Designing an antibody Fv against a CesT family chaperone

The site on this target, a CesT family type III secretion system chaperone from Alphaproteobacteria, poses a mixed chemical problem. A hydrophobic patch lies between helices and a strand, bordered by acidic and basic side chains, so a binder has to cover nonpolar surface while accommodating charges of both signs. All effects on binding described here, like the structures, are computed and not measured.

Target sequence: MFFDDLLARFGESLGMQDLCFDERDRCEFEFERLGHLQLEKKEDHLSVALSQTYDRFNPSMASKALAQSHFNSIFRYPVRAGLSKDERLVFFVQLDQSQADLSILEQVLDELSERFRQLAA

Starting Fv: VH: QVQLQQSGAELAKPGASVNLSCKASGYTSFFDLFHWVKQRPGQGLEWIGYIAPGDGYTSYNQQFKDKATLTADKSSSTAYMQLSRLTYEDSSVYYCARRKETIFPSRPSKDVWGTGTTVTVSS VL: DVLMTQIPLSLPVSLGDQASISCRSSQNLLKYNKVNFIEWYLQKPGQSPKLLIYKASNRASGVPDRFSGSGSGTDFTLKISRVEAEDLGVYYCFQSVVGPYTFGSGTKLEIK

This is the structural model for those sequences.
């Protein structure tokens, strides 16, 4: 319920109506700037995962991503990093029901996007 | 209803700089991108780059990286482009266009274009 | 950079004719979830470009049904079933999947 309402509000902000989670409790987006976004309901939490491709011939980017998520980053919600076998870096955050708010989701997306920009710098 | 107002025509000498603006009349969301496009007289369209006013992120066509500087002010829904070290080849109409960055699931079918700003570089 | 090749560069027609414009990309534009990242624009003389088709085949709001887009991957086509005077101008294809984003060279639709 909380996360379904959040998804509906998020969809409306993108100009879409009746956006809902699928049978796997997921909703996926592709954005020009932000990359690939996956929202997934898991029990009482929402997983917000943003992924972008990276240059696999620059292994230091994976090390930097892990360092940023653990050592040098202070954000209201813990940011985790991961790698996919398809040459993508993933940053993700988990939100609980009290955090099911469009403004918080936008702050999370802004933070995750900034982490990719810092890797490219 | 969103409309884009672009700044007026510019006449400049070689070597100078000009500042162009593009103001949206309606709300600008985090997901709106302002694109800039160049068209020389009688020629086709060239993509310069875009700016996301929500976080200030820019993406440039490398051919314009040293020519154009994109900035934005989210609170006024205005995007800016500075063109530097002008040459006669910079004489063109410059368009701005605003659209949502969503590609999937479905992109809204609307983008909005300004009417263009003519820049003339003349000695 | 992705090269967008339009054919023909000039297309003279009589009103009421069917018109067909081809756009070929140097790279596959079909990406995540089978979305083709190609648009078609019309620019009338003295005006800014106007979106006609997005995602290869979807008509933008307010675009008449005489316009249709098709194709996938590298080969795309815009068709106009019955050309009207308001359809005259320059047509551009545009890709926005691989930076830098690129336009085709344009196809001028004009009266014979």
């Amino acid at each position: 319920m909380f996360f379904d309402d959040l998804l509906a509000r998020f969809g409306e902000s993108l100009g879409m109506q009746d956006l809902c989670f699928d049978e796997r409790d997921r909703c996926e987006f592709e954005f020009e700037r932000l990359g690939h976004l996956q929202l997934e309901k898991k029990e009482d939490h929402l997983s917000v995962a943003l992924s972008q491709t990276y240059d696999r011939f620059n292994p230091s980017m994976a090390s930097k991503a892990l360092a940023q998520s653990h050592f040098n980053s202070i954000f209201r919600y813990p940011v985790r990093a991961g790698l996919s076998k398809d040459e993508r870096l993933v940053f993700f955050v988990q939100l609980d029901q009290s955090q099911a708010d469009l403004s918080i989701l936008e702050q999370v997306l802004d933070e995750l996007s900034e982490r990719f920009r810092q890797l490219a710098a | 209803q969103v409309q884009l107002q672009q700044s007026g025509a510019e006449l400049a000498k070689p070597g100078a700089s000009v500042n162009l603006s593009c103001k949206a009349s309606g709300y600008t969301s985090f997901f709106d991108l302002f694109h800039w496009v160049k068209q020389r007289p009688g020629q086709g369209l060239e993509w310069i780059g875009y700016i996301a006013p929500g976080d200030g992120y820019t993406s440039y066509n490398q051919q314009f990286k040293d020519k154009a500087t994109l900035t934005a002010d989210k609170s006024s829904s205005t995007a800016y482009m500075q063109l530097s070290r002008l040459t006669y080849e910079d004489s063109s109409v410059y368009y701005c266009a605003r659209r949502k960055e969503t590609i999937f699931p479905s992109r809204p079918s609307k983008d909005v274009w300004g009417t263009g700003t003519t820049v003339t570089v003349s000695s | 950079d992705v090269l967008m090749t339009q054919i023909p560069l000039s297309l003279p027609v009589s009103l009421g004719d069917q018109a067909s414009i081809s756009c070929r990309s140097s790279q596959n534009l079909l990406k995540y979830n089978k979305v083709n990242f190609i648009e078609w624009y019309l620019q009338k003389p003295g005006q800014s470009p106007k979106l006609l088709i997005y995602k290869a085949s979807n008509r933008a709001s307010g675009v008449p049904d005489r316009f249709s887009g098709s194709g996938s991957g590298t080969d795309f086509t815009l068709k106009i079933s019955r050309v009207e005077a308001e359809d005259l101008g320059v047509y551009y294809c545009f890709q926005s999947v691989v930076g830098p984003y690129t336009f085709g060279s344009g196809t001028k639709l004009e009266i014979k």

Numbering is sequential along each chain, and binder residues are marked VH or VL. The incumbent is the best design so far, initially the starting Fv.

Trial 1. VH K100I/F104G ranks far lower and is dropped. In the incumbent, VH K100 only grazes the target, while VH F104 rests against target E28 and E30 and pairs with the E30 backbone. The variant has no reliable modelled complex. Glycine removes the ring and may loosen CDR-H3, but its effect is not isolated.

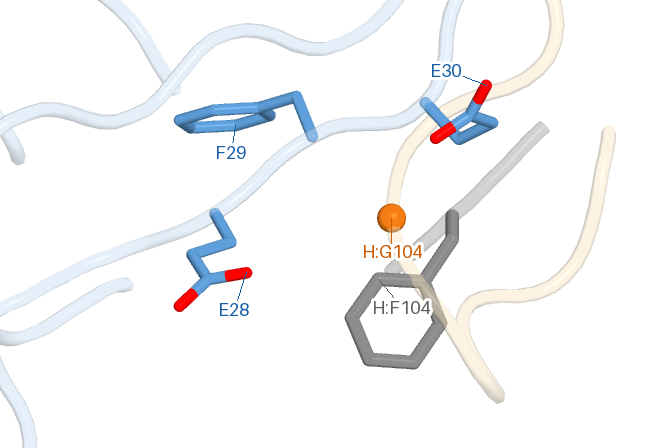
VH F104G beside target E28, F29 and E30, with the old side chain in gray, the new residue in orange and the target in blue. Only one of the repeated predictions is pictured each time, with dashes for its possible hydrogen bonds; a bond that most other predictions lack is treated as absent in the text.

Trial 2. VH F104Y with VL Y32F leaves predicted affinity about level, so the incumbent stays. VH Y104 keeps the backbone bond to target E30 and trades contact with E28 for target F31. VL F32 meets target E30 as the tyrosine did. Together, these hydroxyl changes appear tolerated.

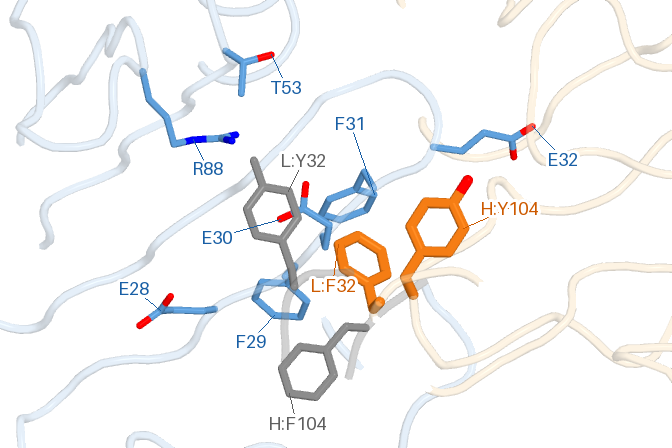
VH F104Y and VL Y32F near target E28, E30 and F31.

Trial 3. Predicted affinity is lower for VH F30Y/Y57Q, which is discarded. VH Y30 still touches target D110 but loses phenylalanine's packing against R33 and L34 and its backbone hydrogen bond to R33. VH Q57 replaces ring packing against target R33 with a hydrogen bond, which may be too little compensation.

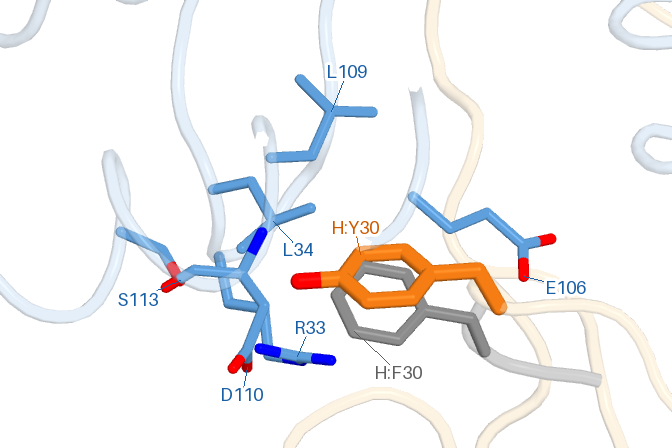
VH F30Y among target R33, L34 and D110.

Trial 4. VH F30W/P105I ranks far below the incumbent. The replaced residues both cover nonpolar surface, VH F30 at target L34 and VH P105 at target M16 and F29. With no dependable placement for the variant, crowding by tryptophan and loss of proline's rigidity remain guesses.

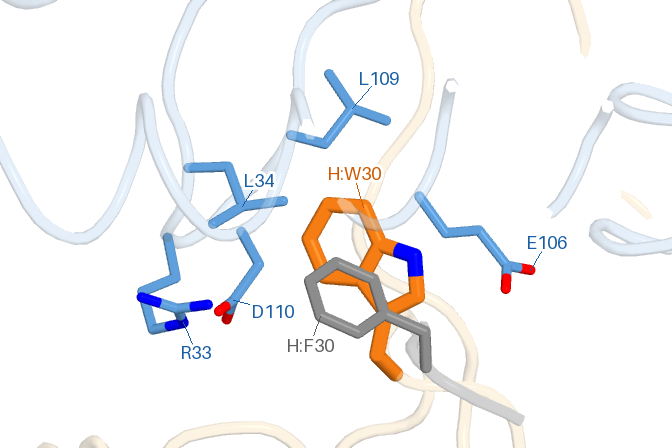
VH F30W near target R33, L34, L109 and D110.

Trial 5. VH T102L/I103L ranks higher and becomes the incumbent. Where threonine reached only target F31, VH L102 also contacts target L14, M16 and F29. VH L103 preserves isoleucine's contacts, including the backbone bond to target E30, and VH F30 gains target E106. Fuller coverage of the hydrophobic patch is a plausible cause, although the mutations are not tested separately.

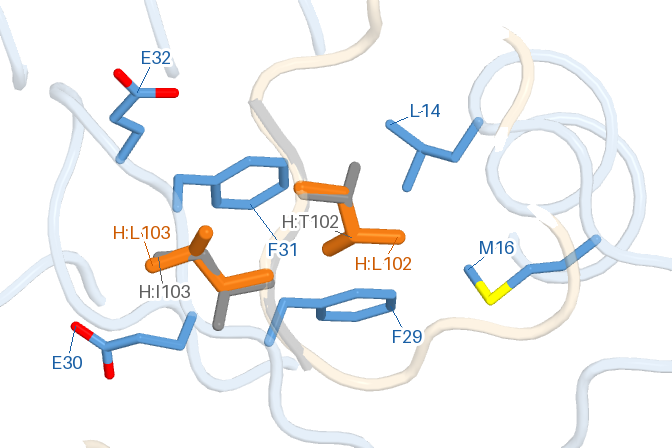
VH T102L/I103L with target L14, M16 and F29 through E32.

Trial 6. With VH L102S/L103I, predicted affinity is lower, and both leucines stay. VH S102 leaves the hydrophobic patch and takes over the backbone bond to target E32 from VH E101. VH I103 gives up its bond to target E30 and lies against target L14, F29 and F31. This suggests that the loop slips by a residue to keep the patch covered, at a cost in backbone pairing.

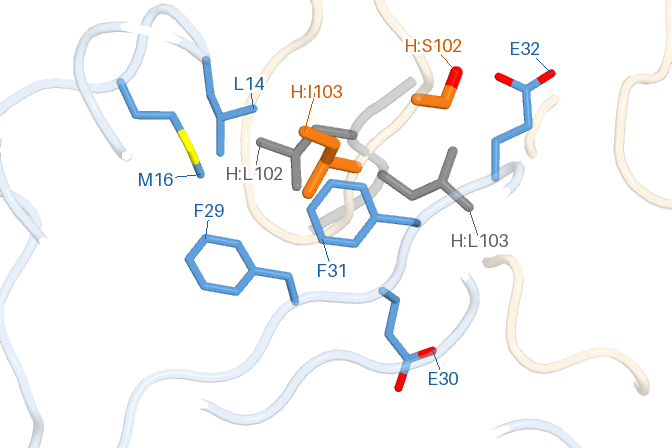
VH L102S/L103I with target L14, M16 and F29 through E32.

Trial 7. VH Y57E/K100Q ranks about the same and is not adopted. VH E57 exchanges packing against target R33 and R117 for a salt bridge to R33. VH Q100 contacts target L14 in place of lysine's hydrogen bond to the S13 backbone. Neighbouring contacts also shift, and the gains and losses may cancel.

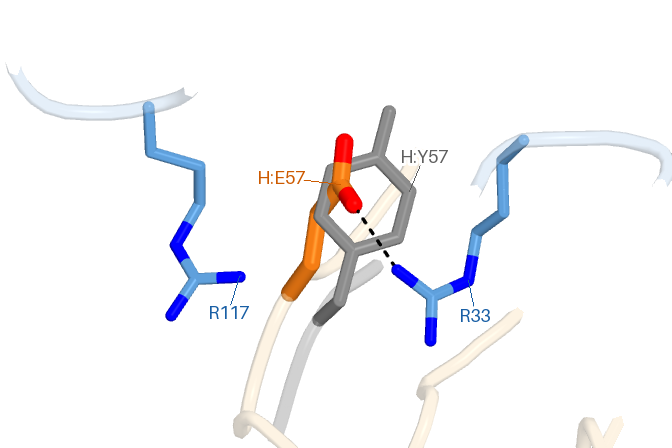
VH Y57E beside target R33 and R117.

Trial 8. VH F31S/L102D gives far lower predicted affinity and is rejected. In the incumbent, VH F31 nestles among target F10, L14, F31, L34 and L109, next to the surface under VH L102. No convincing complex emerges, probably because a small polar residue and a carboxylate suit this oily patch poorly.

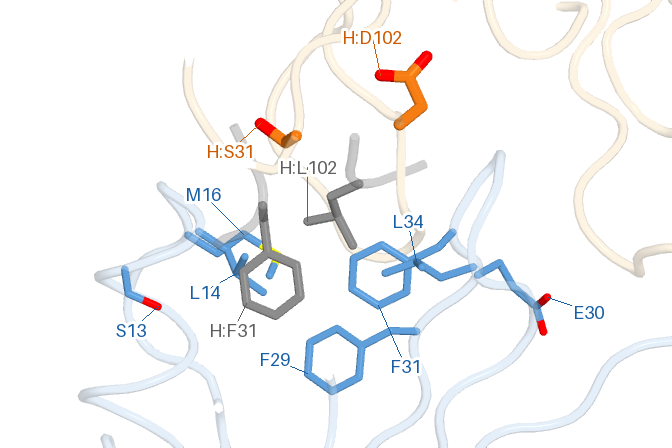
VH F31S/L102D near target L14, M16, F29, F31 and L34.

Trial 9. VH E101L/L102G ranks far lower, leaving the incumbent in place. VH E101 forms a salt bridge with target R33 and hydrogen bonds to the backbone of R33 and L34. A leucine side chain can do neither, and glycine removes the packing of VH L102. Either loss could explain why the variant cannot be placed reliably.

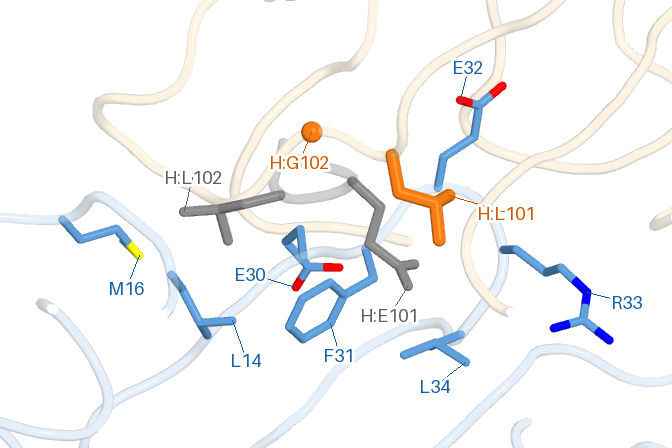
VH E101L/L102G with target L14, M16 and E30 through L34.

Trial 10. The pair VH Y57Q/L103H ranks lower and is set aside. VH H103 keeps the backbone bond to target E30 and adds a hydrogen bond to E32, but loses leucine's packing against target E30 and F31. VH Q57 again hydrogen bonds to target R33, while VH F30 loses target L34. Lost packing may outweigh the polar gains, though VH Y57Q, shared with trial 3, could also be responsible.

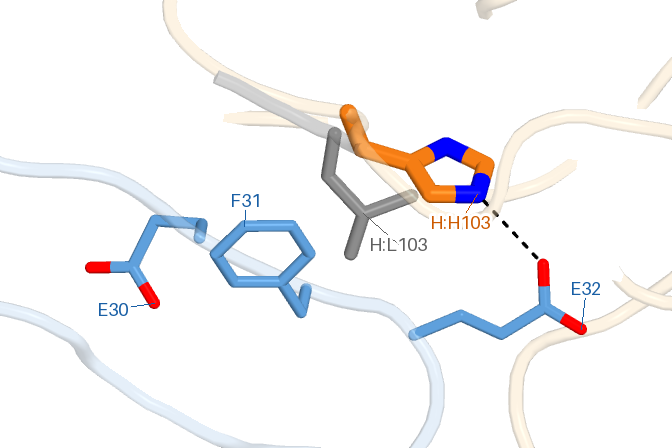
VH L103H beside target E30, F31 and E32.

Trial 11. For VH S109G with VL G99K, predicted affinity is higher, and both mutations carry forward. Neither original residue has a steady target contact, nor does VH G109, and VL K99 only brushes target E32. Elsewhere, VH D55 gains packing against target R117 and VH K100 loses its bond to target S13. Positive charge near the glutamate or altered loop flexibility may help, but the contacts do not settle it.

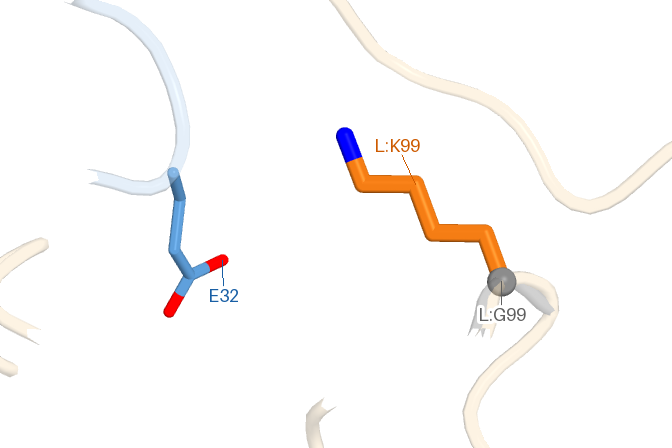
VL G99K near target E32, with the old binder laid onto the new pose.

Trial 12. VH E101A with VL K99Y ranks far lower and is dropped. Alanine lacks the carboxylate that engages target R33 and the adjoining backbone, and tyrosine removes the charge near target E32. The new binding geometry is unresolved. Alongside trial 9, this suggests that VH E101 matters, though it is never mutated alone.

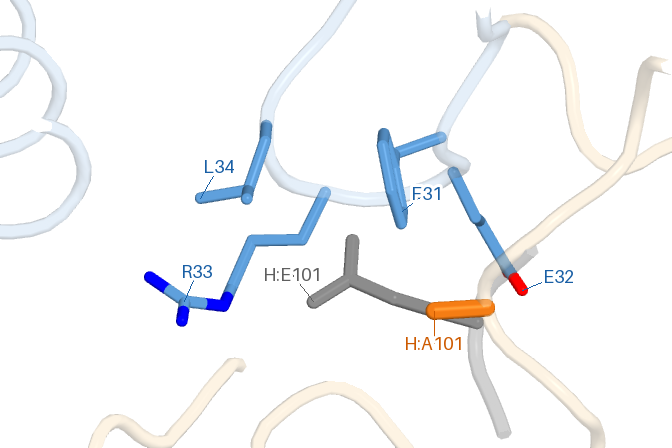
VH E101A beside target F31, E32, R33 and L34.

Trial 13. Predicted affinity is far lower with VH F31Y/L102F, so the incumbent holds. Both original side chains contact target L14 and F31, and the variant yields no trustworthy arrangement. A buried hydroxyl or an oversized ring may be at fault, which would mean that the patch selects for shape as well as hydrophobicity.

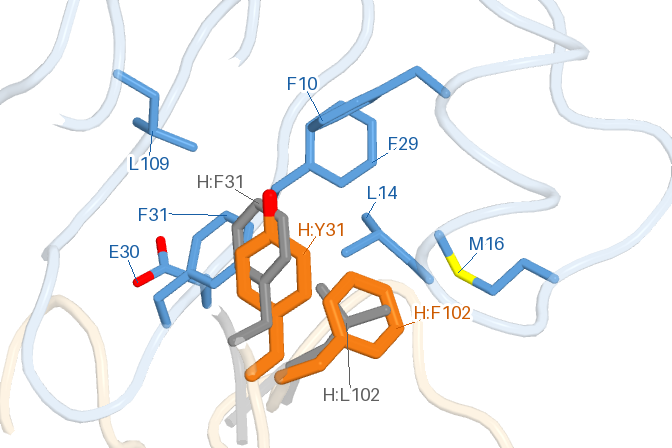
VH F31Y/L102F among target F10, L14, M16, F29, F31 and L109.

Trial 14. VH D55L/R99P ranks far lower and is discarded. Leucine cannot make the salt bridges of VH D55 to target R33 and R117. VH R99 has only marginal contact with target E32, but proline could distort the base of CDR-H3. Without a credible model of the complex, both explanations stay open.

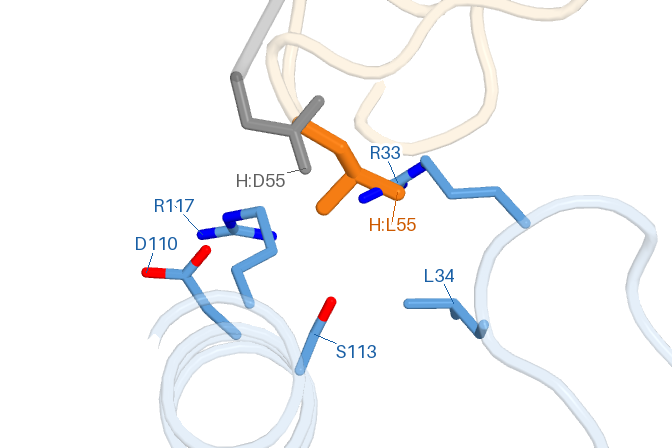
VH D55L near target R33, D110 and R117, with the variant laid onto the earlier design's pose.

Trial 15. VH Y50I/A52S has higher predicted affinity and takes over as incumbent. VH Y50 only skims target E32 and R33, and isoleucine retains just the faint E32 contact. VH S52 touches target R33 less than alanine did. These CDR-H2 contacts do not explain the gain.

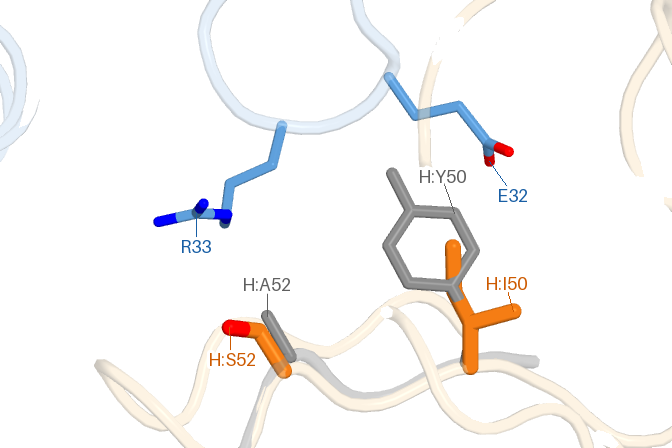
VH Y50I/A52S beside target E32 and R33.

Trial 16. VH L33F/S52D ranks far lower and is not kept. VH F33 retains contact with target E32 and adds R33, with which VH D52 forms a new salt bridge. However, VH F30 loses its backbone bond to target R33 and its contact with L34, and VH D55 stops packing against that arginine. The new partners seem to displace more useful ones.

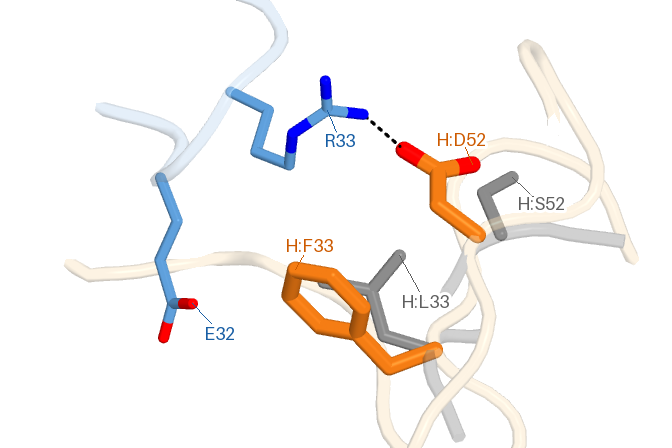
VH L33F/S52D beside target E32 and R33.

The best design overall comes from trial 15 and ranks far higher than the start, with a confidently predicted interface. It carries VH Y50I/A52S/T102L/I103L/S109G and VL G99K.

Final Fv: VH: QVQLQQSGAELAKPGASVNLSCKASGYTSFFDLFHWVKQRPGQGLEWIGIISPGDGYTSYNQQFKDKATLTADKSSSTAYMQLSRLTYEDSSVYYCARRKELLFPSRPGKDVWGTGTTVTVSS VL: DVLMTQIPLSLPVSLGDQASISCRSSQNLLKYNKVNFIEWYLQKPGQSPKLLIYKASNRASGVPDRFSGSGSGTDFTLKISRVEAEDLGVYYCFQSVVKPYTFGSGTKLEIK

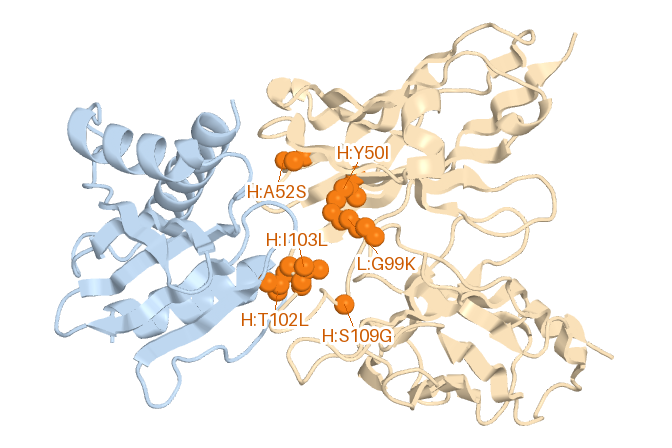
The final complex, with the target in pale blue, the binder in pale orange and the side chains that differ from the start as orange spheres.

For this target, the predictions favor a closely fitted nonpolar centre: phenylalanine at VH 30 and 31 and leucine at VH 102, with VH P105 alongside, covering target L14, M16, F29, F31 and L34. Next to it, an aliphatic residue at VH 103 and an aromatic one at VH 104 supply packing while their backbones pair with target E30.

Around that centre, they favor complementary charge. Acidic VH E101 and D55 hold target R33, with VH E101 also bonding to the loop backbone and VH D55 reaching target R117. Basic VH R107 and VL K99 both form salt bridges to target E32 in the final model.

Because the mutations come in pairs, advice on any single position is an inference. On that footing, the predictions disfavor polar or larger residues in the hydrophobic centre, glycine at VH 102 or 104, removal of the acids at VH 55 or 101, and extra partners for target R33 that disturb its existing contacts.